The target is a phosphotransferase from Gammaproteobacteria.

Target sequence: MCLWQRVVEADERRIALQAFDHVDAAHPLRHRDRLHAVHLAEYGAQAMAVHGGLLGQAAGLAPRPGLLVALRGVTLHRDRIDDLDGPLDGEAELLVDSDTGAQYAFVIRHAGDVIAEGRAAVIHP

Starting nanobody, numbered sequentially along its chain: QLQLVESGGGLVQAGGSMRLSCAASRNVNIIFNGWHRQAPGKQRELVAKIFSRSPNYADSVKGRFTISRDNTKNTVYLQMNSLKVEDTAVYYCAAISGEGLETYWGQGTQVTVSS

In silico complex, binder last:
């Protein structure tokens, strides 16, 4: 299941996304009726995956698998996110792009405030 | 649900010019537009694309074709100059919506370049 519901804008180096279902009681990542902020690292990794997939789709290429191999510098500014009214706003920016993989910086905001940030890396086997 | 309406194709002599248009039926968040073509007996190929404001072109058309987008009309254009017989194909517009990342295709318009 993709954690992001909308791509707001994108180009060859950057993607902006929104998520709306973090407040949903049926959210699959909830534990003991909370959605813990640690899962924002997965939101960040998925933002990278969506951007890479979109680039391939726009180029008319077959889907290419990617393996997440690193999360670095992940900072969480909240404990939980199920209580945040309004969308989560995600951004991912391509830092390094090569034939074998990519590295991104990601930032996740709610109501303008940064709630998570970090870097993610993927390889294409 | 989203429909792409292509126009502007037809017959043109080699060395001539032609402009194709592709209008979206709704004002939705389109994050990507592309033009593809398919010549007889060949696979469909991307010839021009645009993300936001960043156009890109296949080598075979670079310098001759220009993609542009008019957001007020929700329309993407392909200006084709210095046309060659090899450019003869059915041209398809494509769009990707940010609301579900679906790809939408037009029905295609024939471009025939005569020598």
């Amino acid at each position: 299941m993709c954690l992001w519901q909308r791509v707001v804008e994108a180009d060859e180096r950057r993607i902006a996304l929104q998520a709306f279902d973090h407040v949903d009681a049926a959210h699959p990542l909830r534990h003991r009726d909370r959605l813990h902020a640690v899962h924002l690292a997965e939101y960040g990794a998925q933002a990278m995956a969506v951007h890479g997939g979109l680039l391939g789709q726009a180029a008319g290429l077959a889907p290419r698998p990617g393996l997440l191999v690193a999360l670095r510098g992940v900072t969480l500014h909240r404990d939980r996110i199920d209580d945040l009214d309004g969308p989560l706003d995600g951004e991912a920016e391509l830092l390094v792009d090569s034939d074998t993989g990519a590295q991104y910086a990601f930032v996740i905001r709610h109501a303008g405030d940064v709630i998570a940030e970090g870097r993610a890396a993927v390889i294409h086997p | 649900q989203l429909q792409l309406v292509e126009s502007g194709g037809g017959l043109v002599q080699a060395g001539g010019s032609m402009r194709l248009s592709c209008a979206a039926s709704r004002n939705v968040n389109i994050i990507f537009n592309g033009w593809h073509r398919q010549a007889p007996g060949k696979q469909r190929e991307l010839v021009a694309k645009i993300f936001s404001r960043s156009p890109n072109y296949a080598d075979s058309v670079k310098g001759r074709f220009t993609i542009s987008r008019d957001n007020t009309k929700n329309t993407v254009y392909l200006q084709m100059n210095s046309l060659k017989v090899e450019d003869t194909a059915v041209y398809y517009c494509a769009a990707i919506s940010g609301e579900g990342l679906e790809t939408y295709w037009g029905q295609g318009t024939q471009v025939t370049v005569s020598s």

All structures and binding effects here, however believable, are computed rather than measured.

Problem: In the binder's CDR1, F32 rests against target A58, and in CDR2, S52 hydrogen-bonds to the backbone of target A10. What do F32M and S52V do?

Solution: Predicted affinity is essentially unchanged, so the starting nanobody remains the working design. M32 still meets target A58, and V52 trades the hydrogen bond for contact with target E9. Binder K49 gains contact with target A58, while binder N29 loses its bond to target V8. These shifts may cancel out.

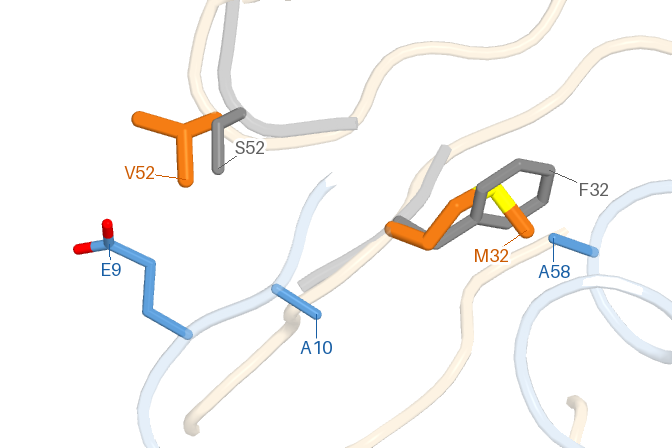
S52V and F32M near target E9, A10 and A58, with old side chains gray, new ones orange and target residues blue. Throughout, dashed lines are the polar contacts of just the one model drawn; the description keeps to bonds found in a majority of the models.

Problem: Binder K49 grazes target E12 and A59, while T103 in CDR3 hydrogen-bonds to target Q57. How do K49L and T103V fare?

Solution: The pair scores far below the working design and is dropped. No reliable binding pose emerges. Valine lacks the hydroxyl that bonds to Q57, a possible cause, though losing the lysine may also matter.

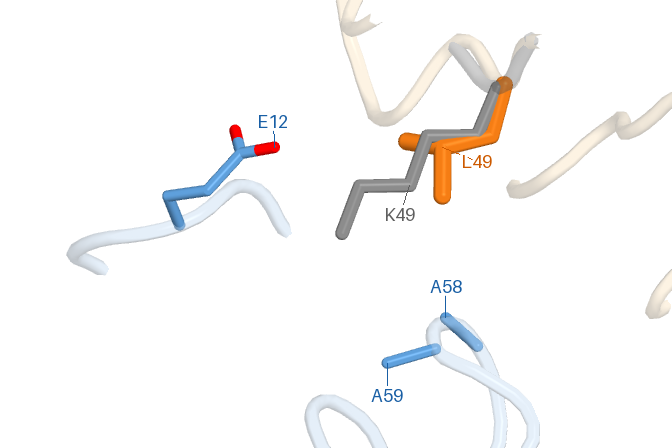
K49L, overlaid on the earlier design's pose, near target E12, A58 and A59.

Problem: In CDR1, I31 lies against target V7 and L54. What happens when I31L accompanies T103Q, which replaces a hydrogen-bond partner of target Q57?

Solution: Predicted affinity decreases sharply, and neither change is kept. The binder cannot be placed with confidence. Leucine branches differently and glutamine reaches farther, so shape may matter even where polarity is preserved.

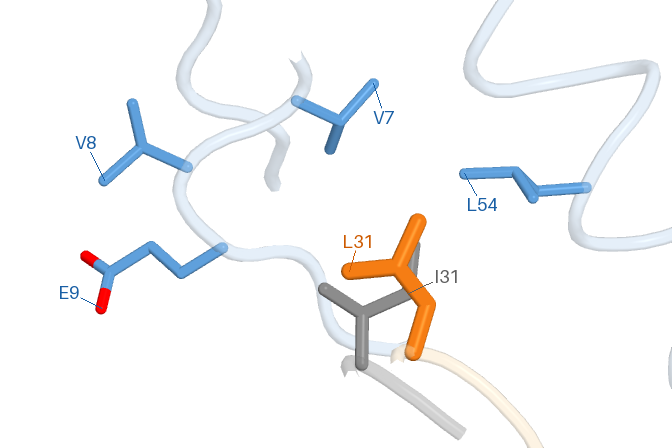
I31L beside target V7, V8, E9 and L54.

Problem: S54 in CDR2 only brushes target E12, and G98 in CDR3 shares a backbone-to-backbone hydrogen bond with target V7. What follows from S54T and G98R?

Solution: A large predicted loss leaves the working design in place. The pose is uncertain, but glycine may allow a close approach to the target strand that arginine hinders.

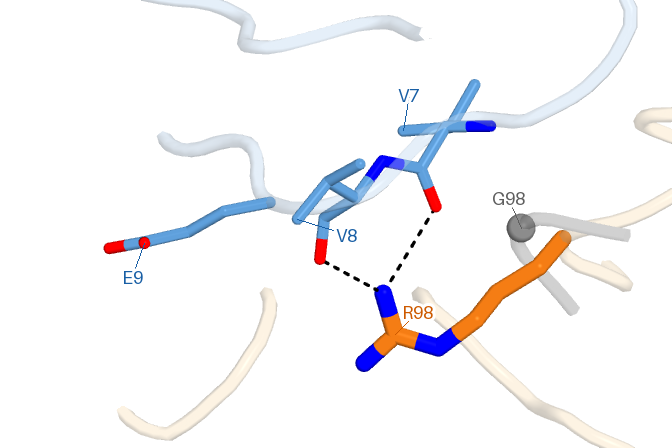
G98R beside target V7, V8 and E9.

Problem: F51 in CDR2 contacts target A10, D11, E12, L54, L55 and A58. In CDR3, L101 touches target V7 and bonds through its backbone to target Q57. How do F51Y and L101T compare?

Solution: They are expected to reduce affinity greatly and are discarded. Y51 exchanges packing against target L54 for a hydrogen bond to its backbone. T101 keeps the Q57 bond but loses V7. Both changes bring hydroxyls to hydrophobic surfaces, which may be costly.

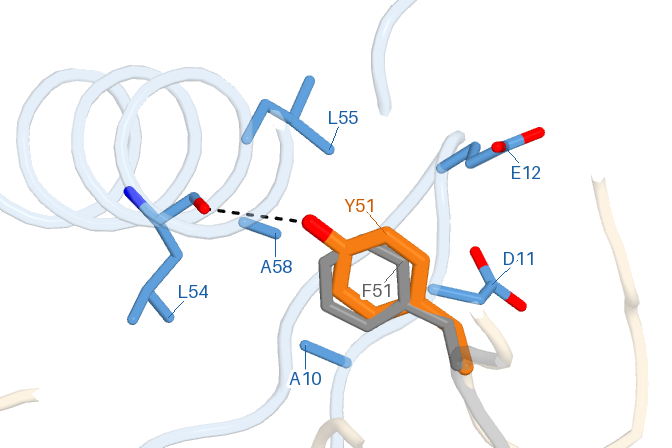
F51Y among target A10, D11, E12, L54, L55 and A58.

Problem: Binder F32 touches target A58, and binder G98 pairs with the backbone of target V7. What is the effect of F32I with G98S?

Solution: Predicted affinity decreases steeply, so both are set aside. With no dependable pose, the cause is open: even serine may be too large at position 98, or the ring at 32 may be missed.

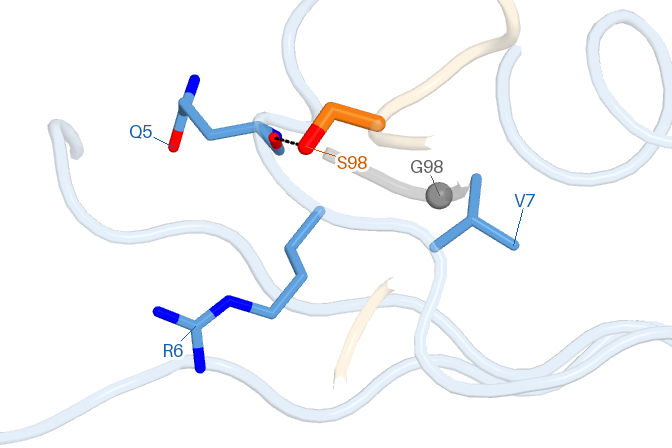
G98S near target Q5, R6 and V7.

Problem: Binder F32 meets the target helix at A58, while binder F51 spans that helix and target A10 to E12. What comes of F32S and F51V?

Solution: The variant scores well below the working design and is rejected. It has no convincing pose, perhaps because removing both rings strips away too much hydrophobic surface.

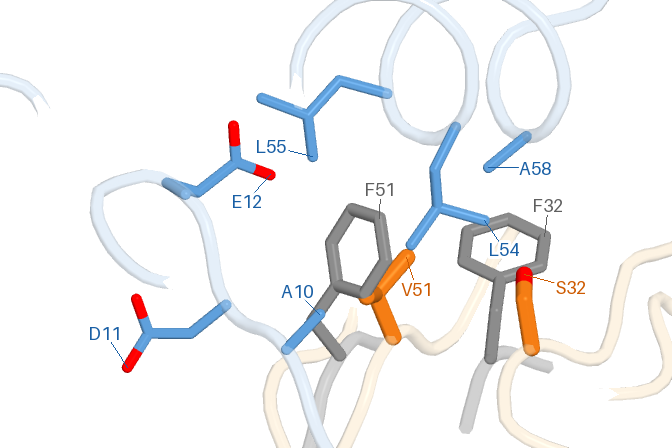
F51V and F32S with target A10, D11, E12, L54, L55 and A58.

Problem: Binder F51 bridges the target's strand and helix, and E99 in CDR3 forms a salt bridge with target R6. Where do F51L and E99Y lead?

Solution: The pair scores about level with the working design, which stays. L51 retains only target A10 and D11, and binder N29 loses its bond to target V8. Y99 lies against R6 and hydrogen-bonds to it, which may compensate.

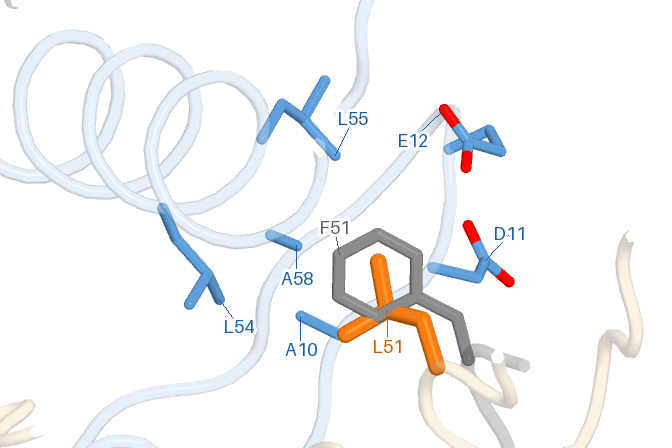
F51L among target A10, D11, E12, L54, L55 and A58.

Problem: In CDR3, I96 sits against target L54, Q57 and A58, and G98 bonds to target V7. How does the design respond to I96T and G98N?

Solution: The predicted loss is large, and neither is retained. No trustworthy pose is found. Threonine may cover the helix less well, and asparagine may crowd the strand.

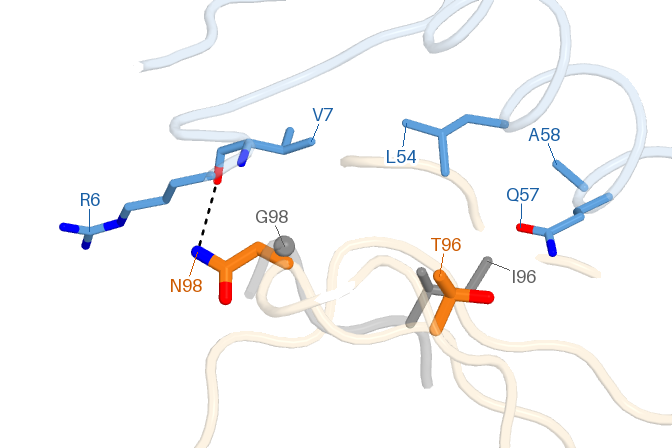
G98N and I96T near target R6, V7, L54, Q57 and A58.

Problem: Binder S54 lightly contacts target E12, and binder I96 leans on the target helix. What about S54P with I96L?

Solution: These changes are expected to reduce affinity severely and are dropped. The binding geometry is unresolved. Proline could distort CDR2, or leucine could fit the helix poorly.

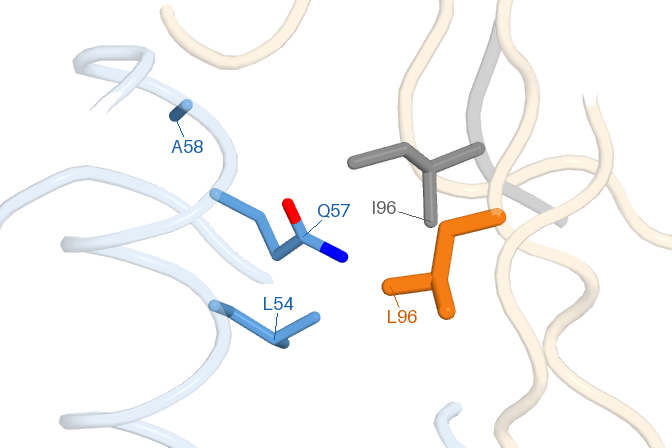
I96L beside target L54, Q57 and A58.

Problem: N29 in CDR1 hydrogen-bonds to the target backbone at V7 and V8, as binder S52 does at A10. What do N29H and S52T bring?

Solution: Predicted affinity increases, and both changes enter the working design. H29 keeps those bonds and adds contact with target R6 and V8. T52 keeps its bond, touches target E9 and adds a backbone-to-backbone bond with A10. Extra packing with preserved bonding probably helps, though neither change is tested alone.

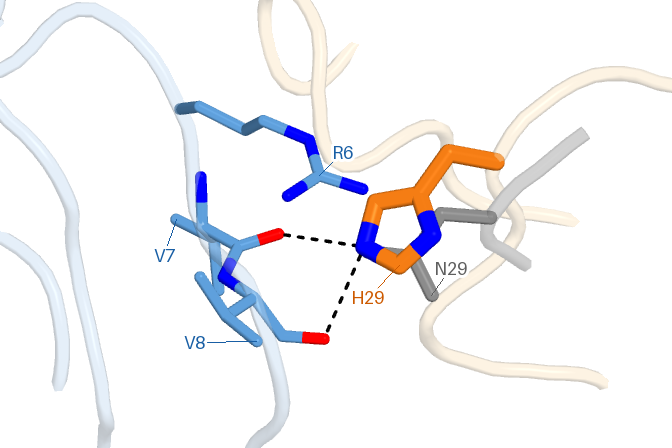
N29H beside target R6, V7 and V8.

Problem: Binder F32 and I96 both touch target A58, with I96 also reaching target L54 and Q57. How do F32Y and I96N perform?

Solution: They score far below the new working design and are not adopted. No pose is well supported, but added polarity plausibly suits this largely hydrophobic helix face poorly.

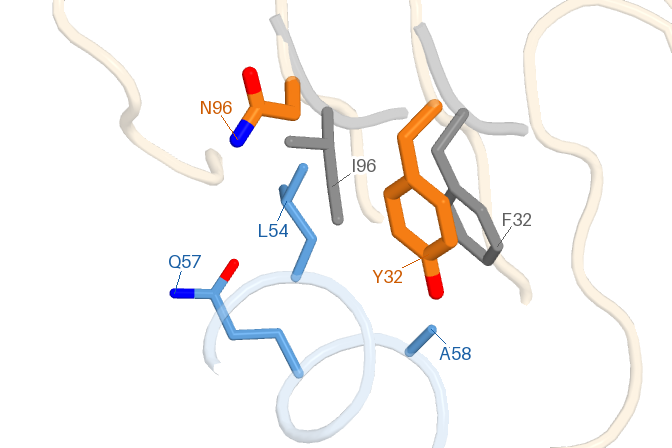
I96N and F32Y near target L54, Q57 and A58.

Problem: Binder H29 lies along target R6 to V8, and binder F51 contacts both strand and helix. What results from H29Q and F51A?

Solution: This round gives a predicted loss, so the working design stands. Q29 keeps only the bond to target V8, A51 touches only target D11, and binder T52 loses its backbone pairing with target A10. New contacts from binder F32, L46 and K49 apparently cannot make up the difference.

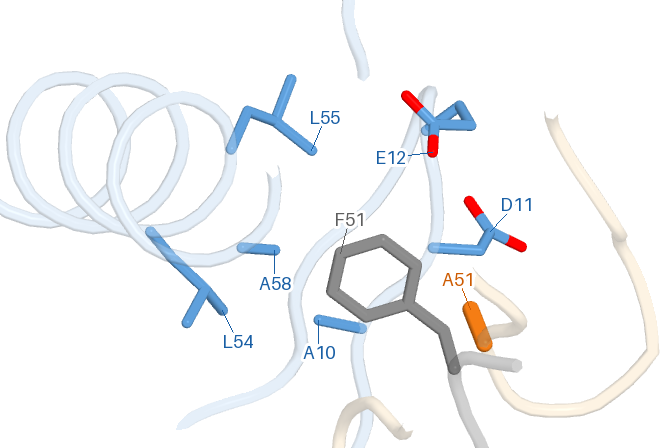
F51A among target A10, D11, E12, L54, L55 and A58.

Problem: R53 in CDR2 forms a salt bridge with target E9, close to the like-charged target R14. Binder G98 pairs with target V7. What do R53K and G98H do?

Solution: Predicted affinity decreases markedly, and both are discarded. H98 keeps the backbone bond and touches target R6, but K53 makes no consistent contact. Binder H29 loses its bonds to the strand, and binder I96 loses target A58, suggesting that bulk at 98 shifts the binder.

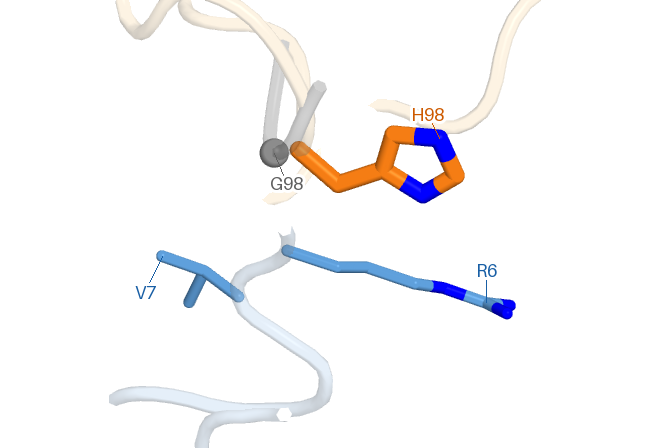
G98H beside target R6 and V7.

Problem: Binder F51 sits between target A10 to E12 and helix residues L54, L55 and A58. P55, also in CDR2, has no lasting target contact. How do F51W and P55T fare?

Solution: The pair is expected to enhance affinity and is carried forward. W51 preserves those contacts and adds a hydrogen bond to target E12, plausibly because indole combines a broad ring with an NH donor. T55 makes no consistent contact, though it could affect the loop's shape.

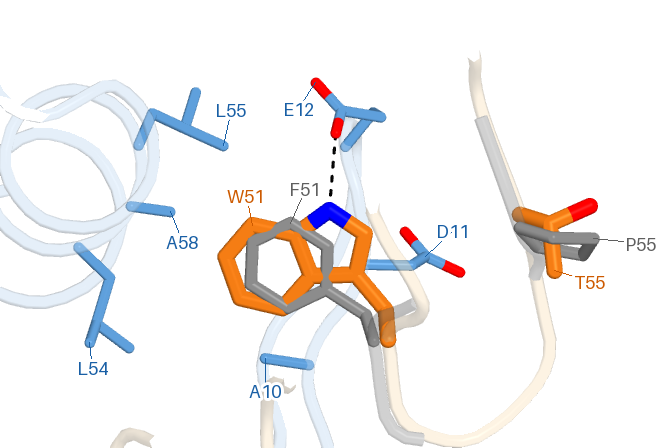
F51W and P55T with target A10, D11, E12, L54, L55 and A58.

Problem: Binder H29 bonds to the backbone of target V7 and V8, and binder R53 pairs with the charge of target E9. What follows from H29D and R53T?

Solution: Predicted affinity holds roughly steady, and the working design is unchanged. The old contacts give way to a salt bridge from D29 to target R6 and a hydrogen bond from T53 to target D11, seemingly an even exchange.

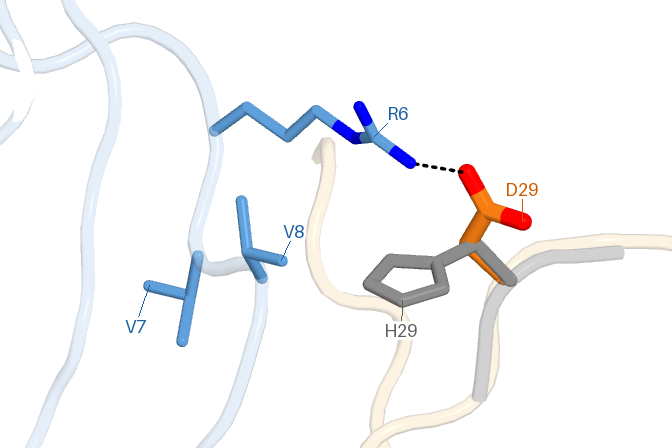
H29D beside target R6, V7 and V8.

The best design overall carries N29H, F51W, S52T and P55T. It scores far above the start and has a confidently modelled interface.

Final sequence: QLQLVESGGGLVQAGGSMRLSCAASRNVHIIFNGWHRQAPGKQRELVAKIWTRSTNYADSVKGRFTISRDNTKNTVYLQMNSLKVEDTAVYYCAAISGEGLETYWGQGTQVTVSS

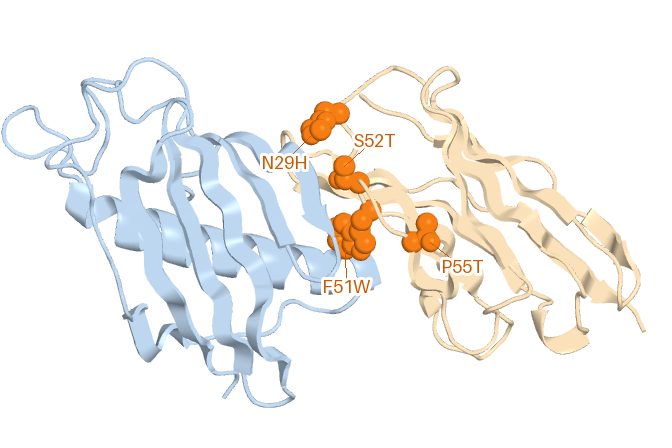
The final complex, with the target pale blue, the binder pale orange and side chains that differ from the start as orange spheres.

The predictions favor a binder that hydrogen-bonds to the target's strand at V7 to A10 while covering its helix at L54 to A58. Along the strand, they favor binder side chains that both bond and pack, as H29 and T52 do, together with glycine at 98. Between strand and helix, binder position 51 suits a large hydrophobic residue, with tryptophan in the best design and leucine tolerated. Binder I31, F32, I96 and L101 supply nonpolar contact, and T103 offers a hydroxyl to target Q57. Binder K49, R53 and E99 complement the charges of target E12, E9 and R6, although the last two salt bridges appear replaceable.

The predictions argue against adding a side chain at binder position 98, replacing I96 or T103, and making the nonpolar contacts small or polar. Because every round pairs two changes, these preferences for single positions remain inferences.